Student: How does an antibody grip a helical surface where greasy phenylalanines lie among charged glutamates and lysines? Covering the rings is favorable, but burying an unpaired charge is costly. The target is a C_GCAxxG_C_C family protein from the Terrabacteria group.

Target sequence: MSVQKAKDNYLGKNKRRLNCAQSILDSFREKFNIDEATFNKFSRFGGGGAPNGVCGAYYAAKYILEKTDPEKSKELDVFFIEAAKSLNCKEIRGLKTLSCLGCVEKASQFINNFCF

Starting Fv: VH: QVQLTESGPGLVAPSQSLSITCTVSGFELKKSDLHWVRQPPGKGLEWLVVINPNGGTNYNSALKSRLSISKDNSKSQVFLKMNSLQTDDTAMYYCARSSRIGYWGQGTTLTVSS VL: DIELTQSPATLSVTPGDSVSLSCRASQSVADFLHWYQQKSHESPRLLIKYVSSLQSGIPSRFSGSGSGTDFTLSINSVETEDFGMYFCQQVQSRTLTFGGGTKLEIK

A model of the two together, with the target as the first chain:
Amino acid sequence: MSVQKAKDNYLGKNKRRLNCAQSILDSFREKFNIDEATFNKFSRFGGGGAPNGVCGAYYAAKYILEKTDPEKSKELDVFFIEAAKSLNCKEIRGLKTLSCLGCVEKASQFINNFCF
Amino acid sequence: QVQLTESGPGLVAPSQSLSITCTVSGFELKKSDLHWVRQPPGKGLEWLVVINPNGGTNYNSALKSRLSISKDNSKSQVFLKMNSLQTDDTAMYYCARSSRIGYWGQGTTLTVSS
Amino acid sequence: DIELTQSPATLSVTPGDSVSLSCRASQSVADFLHWYQQKSHESPRLLIKYVSSLQSGIPSRFSGSGSGTDFTLSINSVETEDFGMYFCQQVQSRTLTFGGGTKLEIK
């Protein structure tokens, strides 16, 4: 359900539309105790606004995993690059290998797979 | 570097229990998933169980009632117990850190025979 | 549990041939699929994780592709050191499973 919730957050099906970064954080908010201040900071990380221009969905997933399981954080990089062919938001869009919704799906799939 | 070493009894009679130990070095057991996998002679690989950093476990569905895993982070050891052994439990038993490159132990042979 | 079916069970080839090994899952495993090599009397060796990520030290003649339920391991120009068993493994579910293996042998 967390993967579908993240996708629905991005599509605006959960009362308001969230950017790709907040879509991830909101879906895992309860499990990882994400406070309101942190959630609000991620409003600026959509659309290539994350540090070094990386994908916002990836950035949010990385944030969650670096705090709880640094070893799995390294595995996220491998998984996400294989799916999207890059970590860079602009490059992913240019390659058209994965949509923005697809990036939300892949990032949330990874968290859901390794957090149990 | 990373090392995993299995140790066990070698030969056990049917209906008895198996207890084998995986001793690790070169990484922090408390931060890693550790798996047990077995391979009967001339056959494929069968995943048995994983223990997570937080102590959570998942077991092979068919063997769950006979398996138990635990660990001691301070001794860098993981323990596998298997009850009610039968001859078809004869296999090589490996511990592995399957999310990382080449991190399998050498295996320890268990023979279940009268 | 997610069943992985590998085919063929055995491939007999001459060094220099190019080959493809198949792994089919009973349900989607997304990109959570790994490949292992096992030579006689050795522990398994991880070749590829997440479908196509080649591990350090593995020759570039190995490659992986696929997604969802259908996956392929390819070896371009088989070398004598490549003979042995090849297993796929899914890590999508909490109960991990291996395929039954494909034996790559000299013709």

Tutor: Each replacement has to be weighed against both kinds of chemistry. All structures and binding effects here are computed predictions, not experimental results. H: and L: mark the binder's heavy and light chains, target residues have no prefix, and numbering is sequential along each chain.

Student: The first design combines H:S32N with L:F32L. H:S32 in CDR-H1 hydrogen-bonds to E71, and L:F32 in CDR-L1 lies against F79, F110 and N113. What happens?

Tutor: Predicted affinity is far lower than for the starting design, which remains the parent, and no reliable pose emerges. Leucine may fill the space beside the target's rings poorly, but the asparagine could also be responsible.

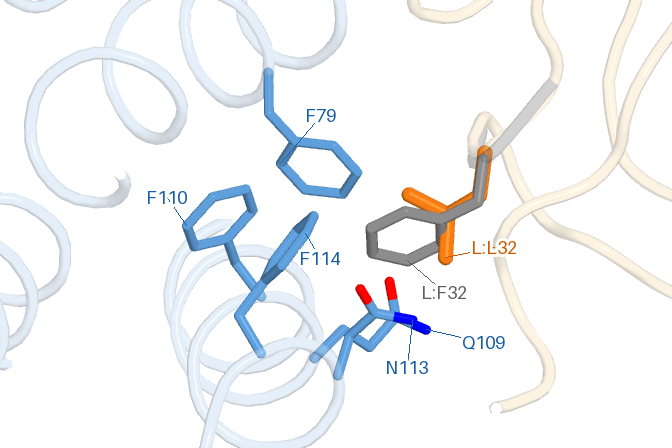
L:F32L overlaid on the parent's pose near F79, F110 and N113, with the old side chain gray, the new one orange and target residues blue. The close-ups each come from a single predicted structure, whose polar contacts are dashed; some don't hold up in repeat predictions, and the text doesn't count them.

Student: What about L:V91I in CDR-L3? The valine makes a backbone hydrogen bond to N113.

Tutor: It scores about level with the parent and is not kept. Isoleucine preserves that bond and reaches F114, but the extra contact brings no evident benefit.

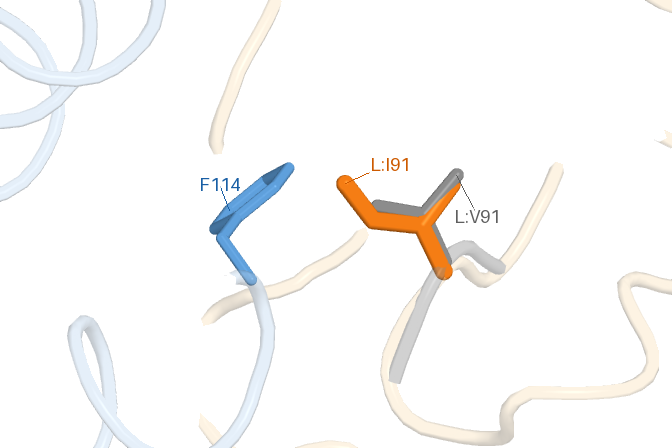
L:V91I beside target F114.

Student: Take L:D31R with L:Y50L. L:D31 in CDR-L1 touches F79 and forms a salt bridge with K106. L:Y50 in CDR-L2 hydrogen-bonds to E75 and rests on V78 and F79.

Tutor: That is a large predicted loss, with no dependable placement. Arginine may repel K106, while leucine lacks both the ring and the hydroxyl of tyrosine. Either could be enough.

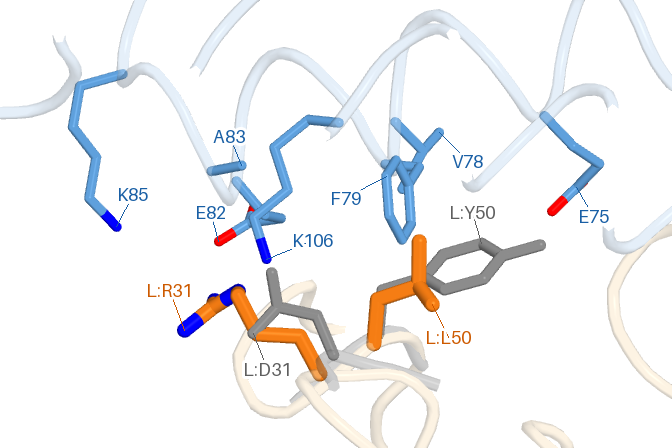
L:Y50L and L:D31R overlaid on the parent's pose, with target E75, V78, F79 and K106.

Student: And L:F32Y alone, at the ring that meets F79, F110 and N113?

Tutor: By the model, it is far less likely to bind, and its pose is uncertain. Only a hydroxyl is added, which suggests that this spot has no room or no hydrogen-bond partner for one.

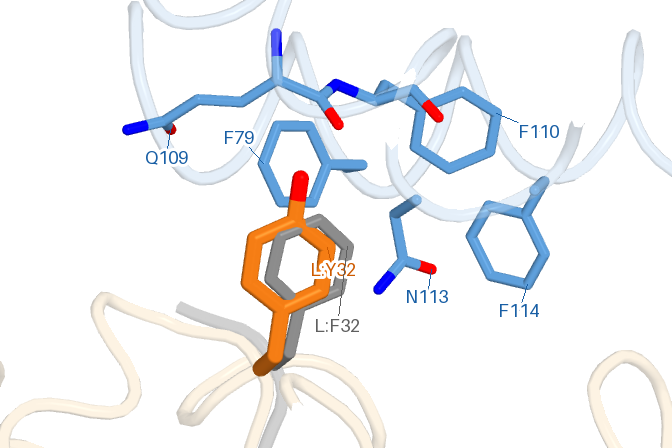
L:F32Y overlaid on the parent's pose among target F79, F110 and N113.

Student: How does L:S53G with L:R94S fare? L:S53 in CDR-L2 sits against E82, and L:R94 in CDR-L3 lies along F116 and hydrogen-bonds to its backbone.

Tutor: It scores far below the parent and cannot be placed with confidence. Serine is probably too short to cover F116, and glycine may loosen its loop, though the two effects cannot be separated.

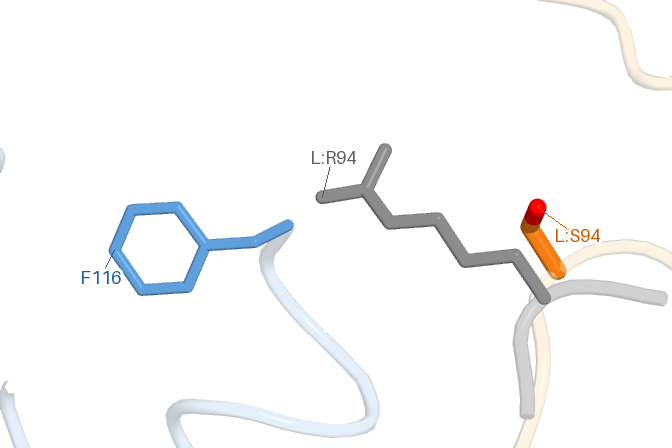
L:R94S beside target F116.

Student: Next is H:K31S with L:D31L. H:K31 in CDR-H1 only grazes D69 and E71, while L:D31 has its F79 contact and its bridge to K106.

Tutor: Predicted affinity is higher, and this design becomes the parent. H:S31 just brushes E71. L:L31 gives up the salt bridge and nestles against F79, E82 and A83. Leucine plausibly suits this partly nonpolar patch, and it removes a negative charge near E82. Still, neither replacement appears alone, so the gain belongs to the pair.

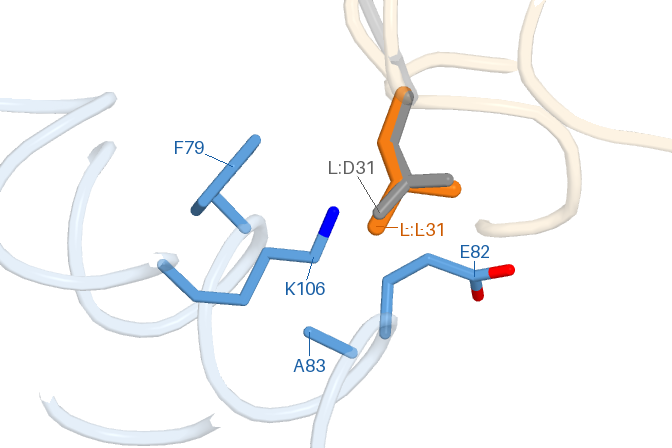
L:D31L with target F79, E82, A83 and K106.

Student: On that parent, what do L:K49E and L:S53E do? The framework residue L:K49 forms a salt bridge with E75, and L:S53 now only skims V78 and E82.

Tutor: They bring a large predicted loss and leave no trustworthy pose. Charge repulsion is the likely cause, since the bridge is lost and two new carboxylates would face E75 and E82.

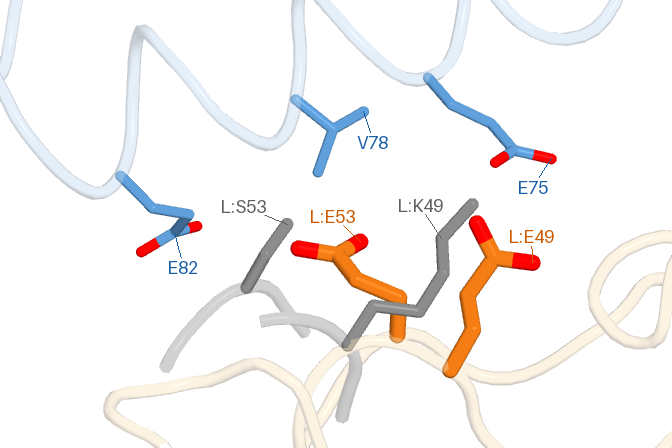
L:K49E and L:S53E with target E75, V78 and E82.

Student: What about H:S32D with L:R94Y? In this parent, H:S32 makes only slight contact with E71, and L:R94 leans on F116.

Tutor: Predicted affinity is far lower, and the binding geometry is unresolved. Aspartate may repel E71, or the rigid tyrosine may not fit where a flexible arginine does.

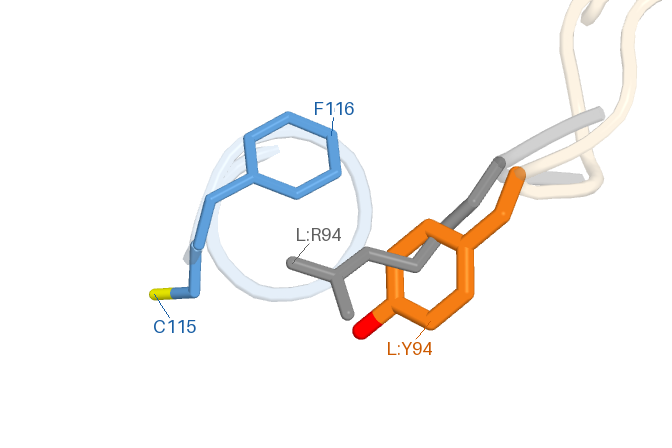
L:R94Y overlaid on the parent's pose near target C115 and F116.

Student: Consider H:S31D with L:L31Y. The serine brushes E71, and the leucine contacts F79, E82 and A83.

Tutor: This design scores far below the parent, without a convincing pose. Again an acid would lie near E71, and tyrosine may be too bulky for the leucine's place.

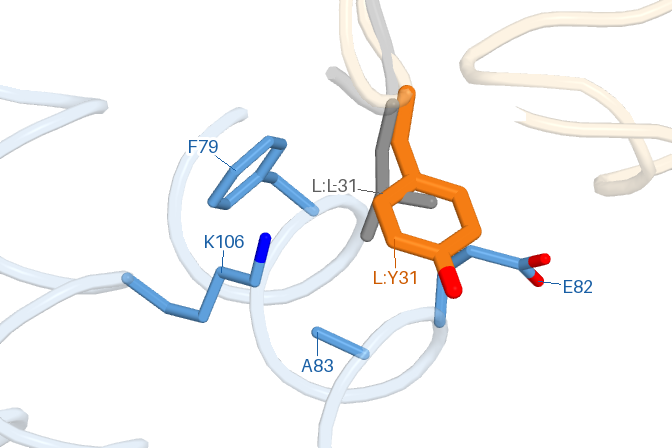
L:L31Y with target F79, E82, A83 and K106.

Student: And L:K49H with L:V91Y? The lysine pairs with E75, and the valine has its backbone bond to N113.

Tutor: The model makes it much less likely to bind and settles on no clear arrangement. Histidine is shorter than lysine and mostly neutral, so it probably loses the bridge. Tyrosine may also crowd a position that accepts isoleucine.

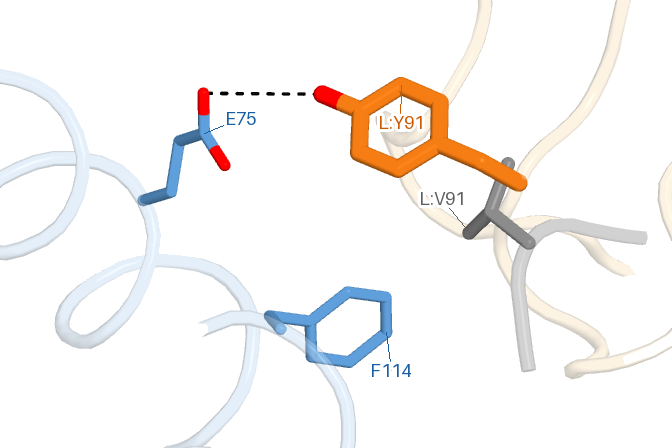
L:V91Y near target E75 and F114.

Student: What if L:L31Y comes with L:S52R? The leucine covers F79, E82 and A83, and L:S52 in CDR-L2 hydrogen-bonds to E82.

Tutor: The predicted loss is large, and no firm pose results. Both designs containing L:L31Y fare badly, which casts suspicion on the tyrosine without isolating it. Arginine complements E82 in charge but may be too long to stand in for serine.

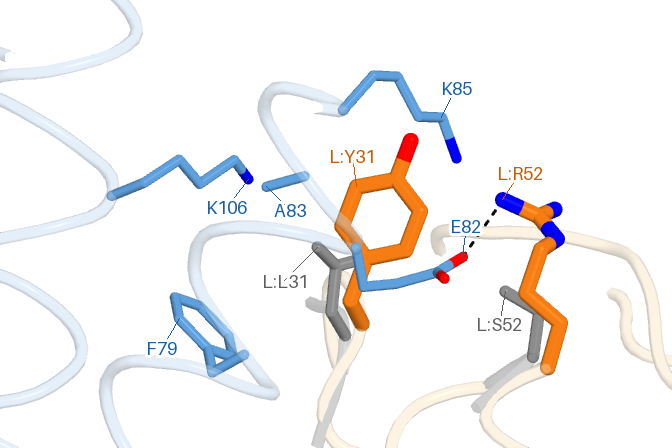
L:L31Y and L:S52R with target F79, E82, A83 and K85.

Student: How about H:N58Y with L:Y50V? H:N58 in CDR-H2 hardly reaches F116. L:Y50 bonds to E75 and here contacts V78, F79 and F110.

Tutor: It scores far below the parent, with no credible placement. Valine cannot reproduce tyrosine's hydrogen bond or reach, so I suspect that replacement, as with L:Y50L. The effect of H:N58Y alone remains unknown.

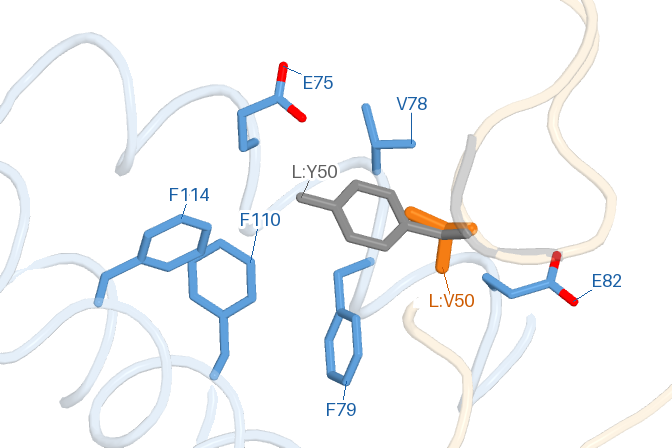
L:Y50V overlaid on the parent's pose near target E75, V78, F79 and F110.

Student: What does H:N58R do by itself, starting from that faint contact with F116?

Tutor: It gives a predicted gain and is carried into the new parent. The arginine now lies against F116. Its longer side chain probably spans a gap that asparagine cannot, and its methylenes and flat guanidinium group are both suited to an aromatic neighbor.

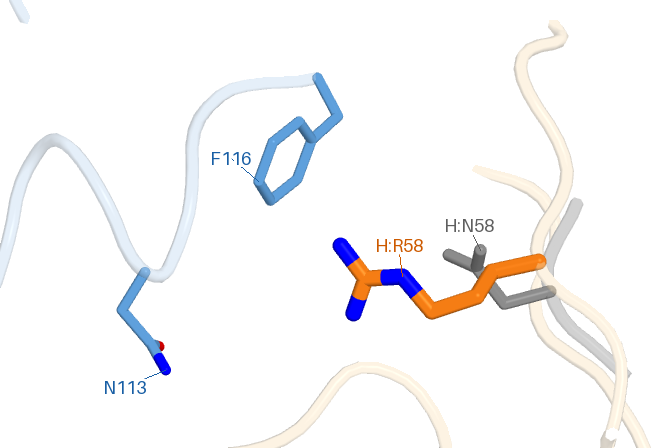
H:N58R with target N113 and F116.

Student: And H:P53L in CDR-H2? The proline has only glancing contact with D69 and K72.

Tutor: Predicted affinity is about unchanged, so the parent stays. Leucine rests on D69, and elsewhere H:R100 gains contact with F114. The contacts alone do not explain why there is no gain.

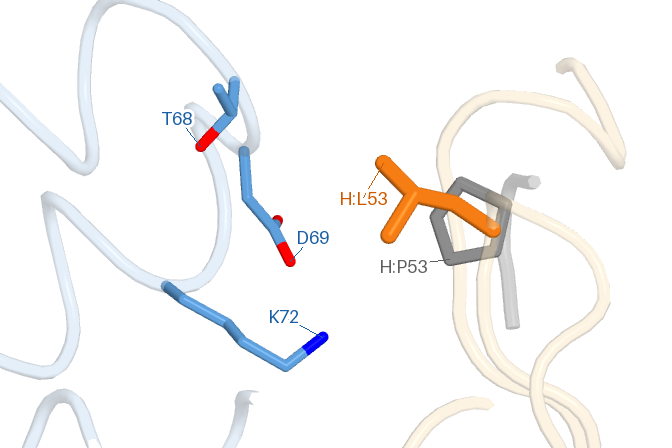
H:P53L near target T68, D69 and K72.

Student: What about L:L96W in CDR-L3, where the leucine has no consistent contact with the target?

Tutor: It scores below the parent, though less severely than the other losses, and is dropped. Tryptophan makes no lasting target contact either, so any explanation is indirect. Its bulk might disturb the neighboring loops or the pairing of the two chains.

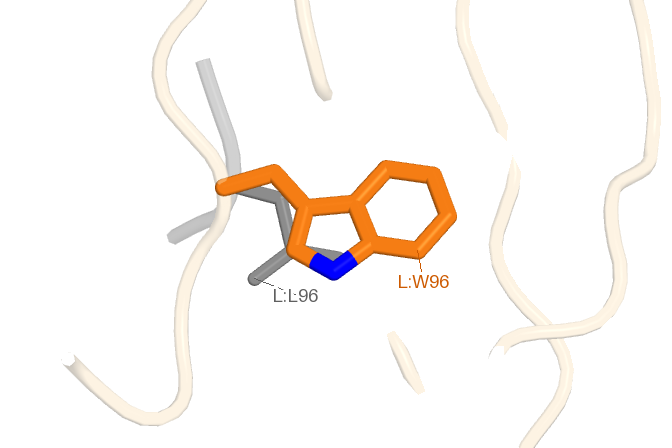
L:L96W, with no target residue close enough to be drawn.

Student: Which design is best overall?

Tutor: The one carrying H:K31S, H:N58R and L:D31L. Its predicted affinity is far higher than the starting design's, and its interface is modelled with moderate confidence.

Final Fv: VH: QVQLTESGPGLVAPSQSLSITCTVSGFELKSSDLHWVRQPPGKGLEWLVVINPNGGTRYNSALKSRLSISKDNSKSQVFLKMNSLQTDDTAMYYCARSSRIGYWGQGTTLTVSS VL: DIELTQSPATLSVTPGDSVSLSCRASQSVALFLHWYQQKSHESPRLLIKYVSSLQSGIPSRFSGSGSGTDFTLSINSVETEDFGMYFCQQVQSRTLTFGGGTKLEIK

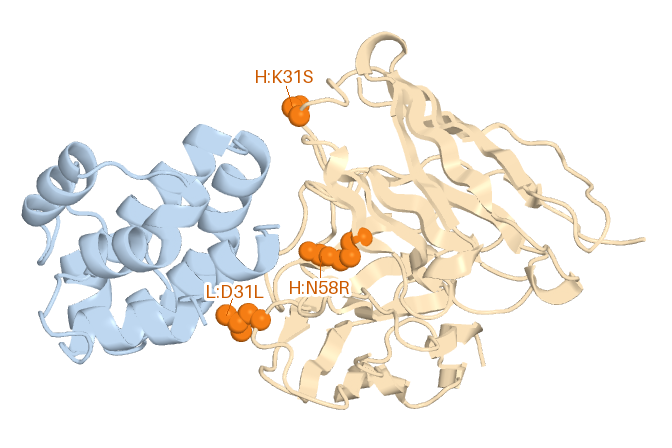
The whole final complex, with the target pale blue, the binder pale orange and side chains that differ from the start as orange spheres.

Student: So what does this target want from a binder?

Tutor: The predictions favor closely fitted nonpolar contact around F79 and F110. That means phenylalanine at L:32, where even tyrosine is costly. On the evidence of paired replacements, it also means leucine at L:31, accompanied by serine at H:31, and tyrosine at L:50, whose hydroxyl can also serve E75. Arginine at H:58 extends the contact to F116.

Around that core, the modelled interface gives the target's charges partners: L:K49 for E75, H:R97 for E71 and H:D33 for K72, although H:D33 also sits near the like-charged D69. Small hydroxyl side chains add hydrogen bonds, H:S32 and H:S99 to E71 and L:S52 to E82, while L:V91 and L:Q92 hold N113 through backbone bonds. H:D33, H:R97, H:S99 and L:Q92 are never replaced, so their roles rest on the structure alone.

The predictions disfavor designs that put new acids near E71, E75 or E82, remove the rings at L:32 or L:50, or place large aromatics at L:31, L:91 or L:96. Of these, only the warning at L:96 comes from a replacement made alone. They favor a snug hydrophobic center with complementary charges around it.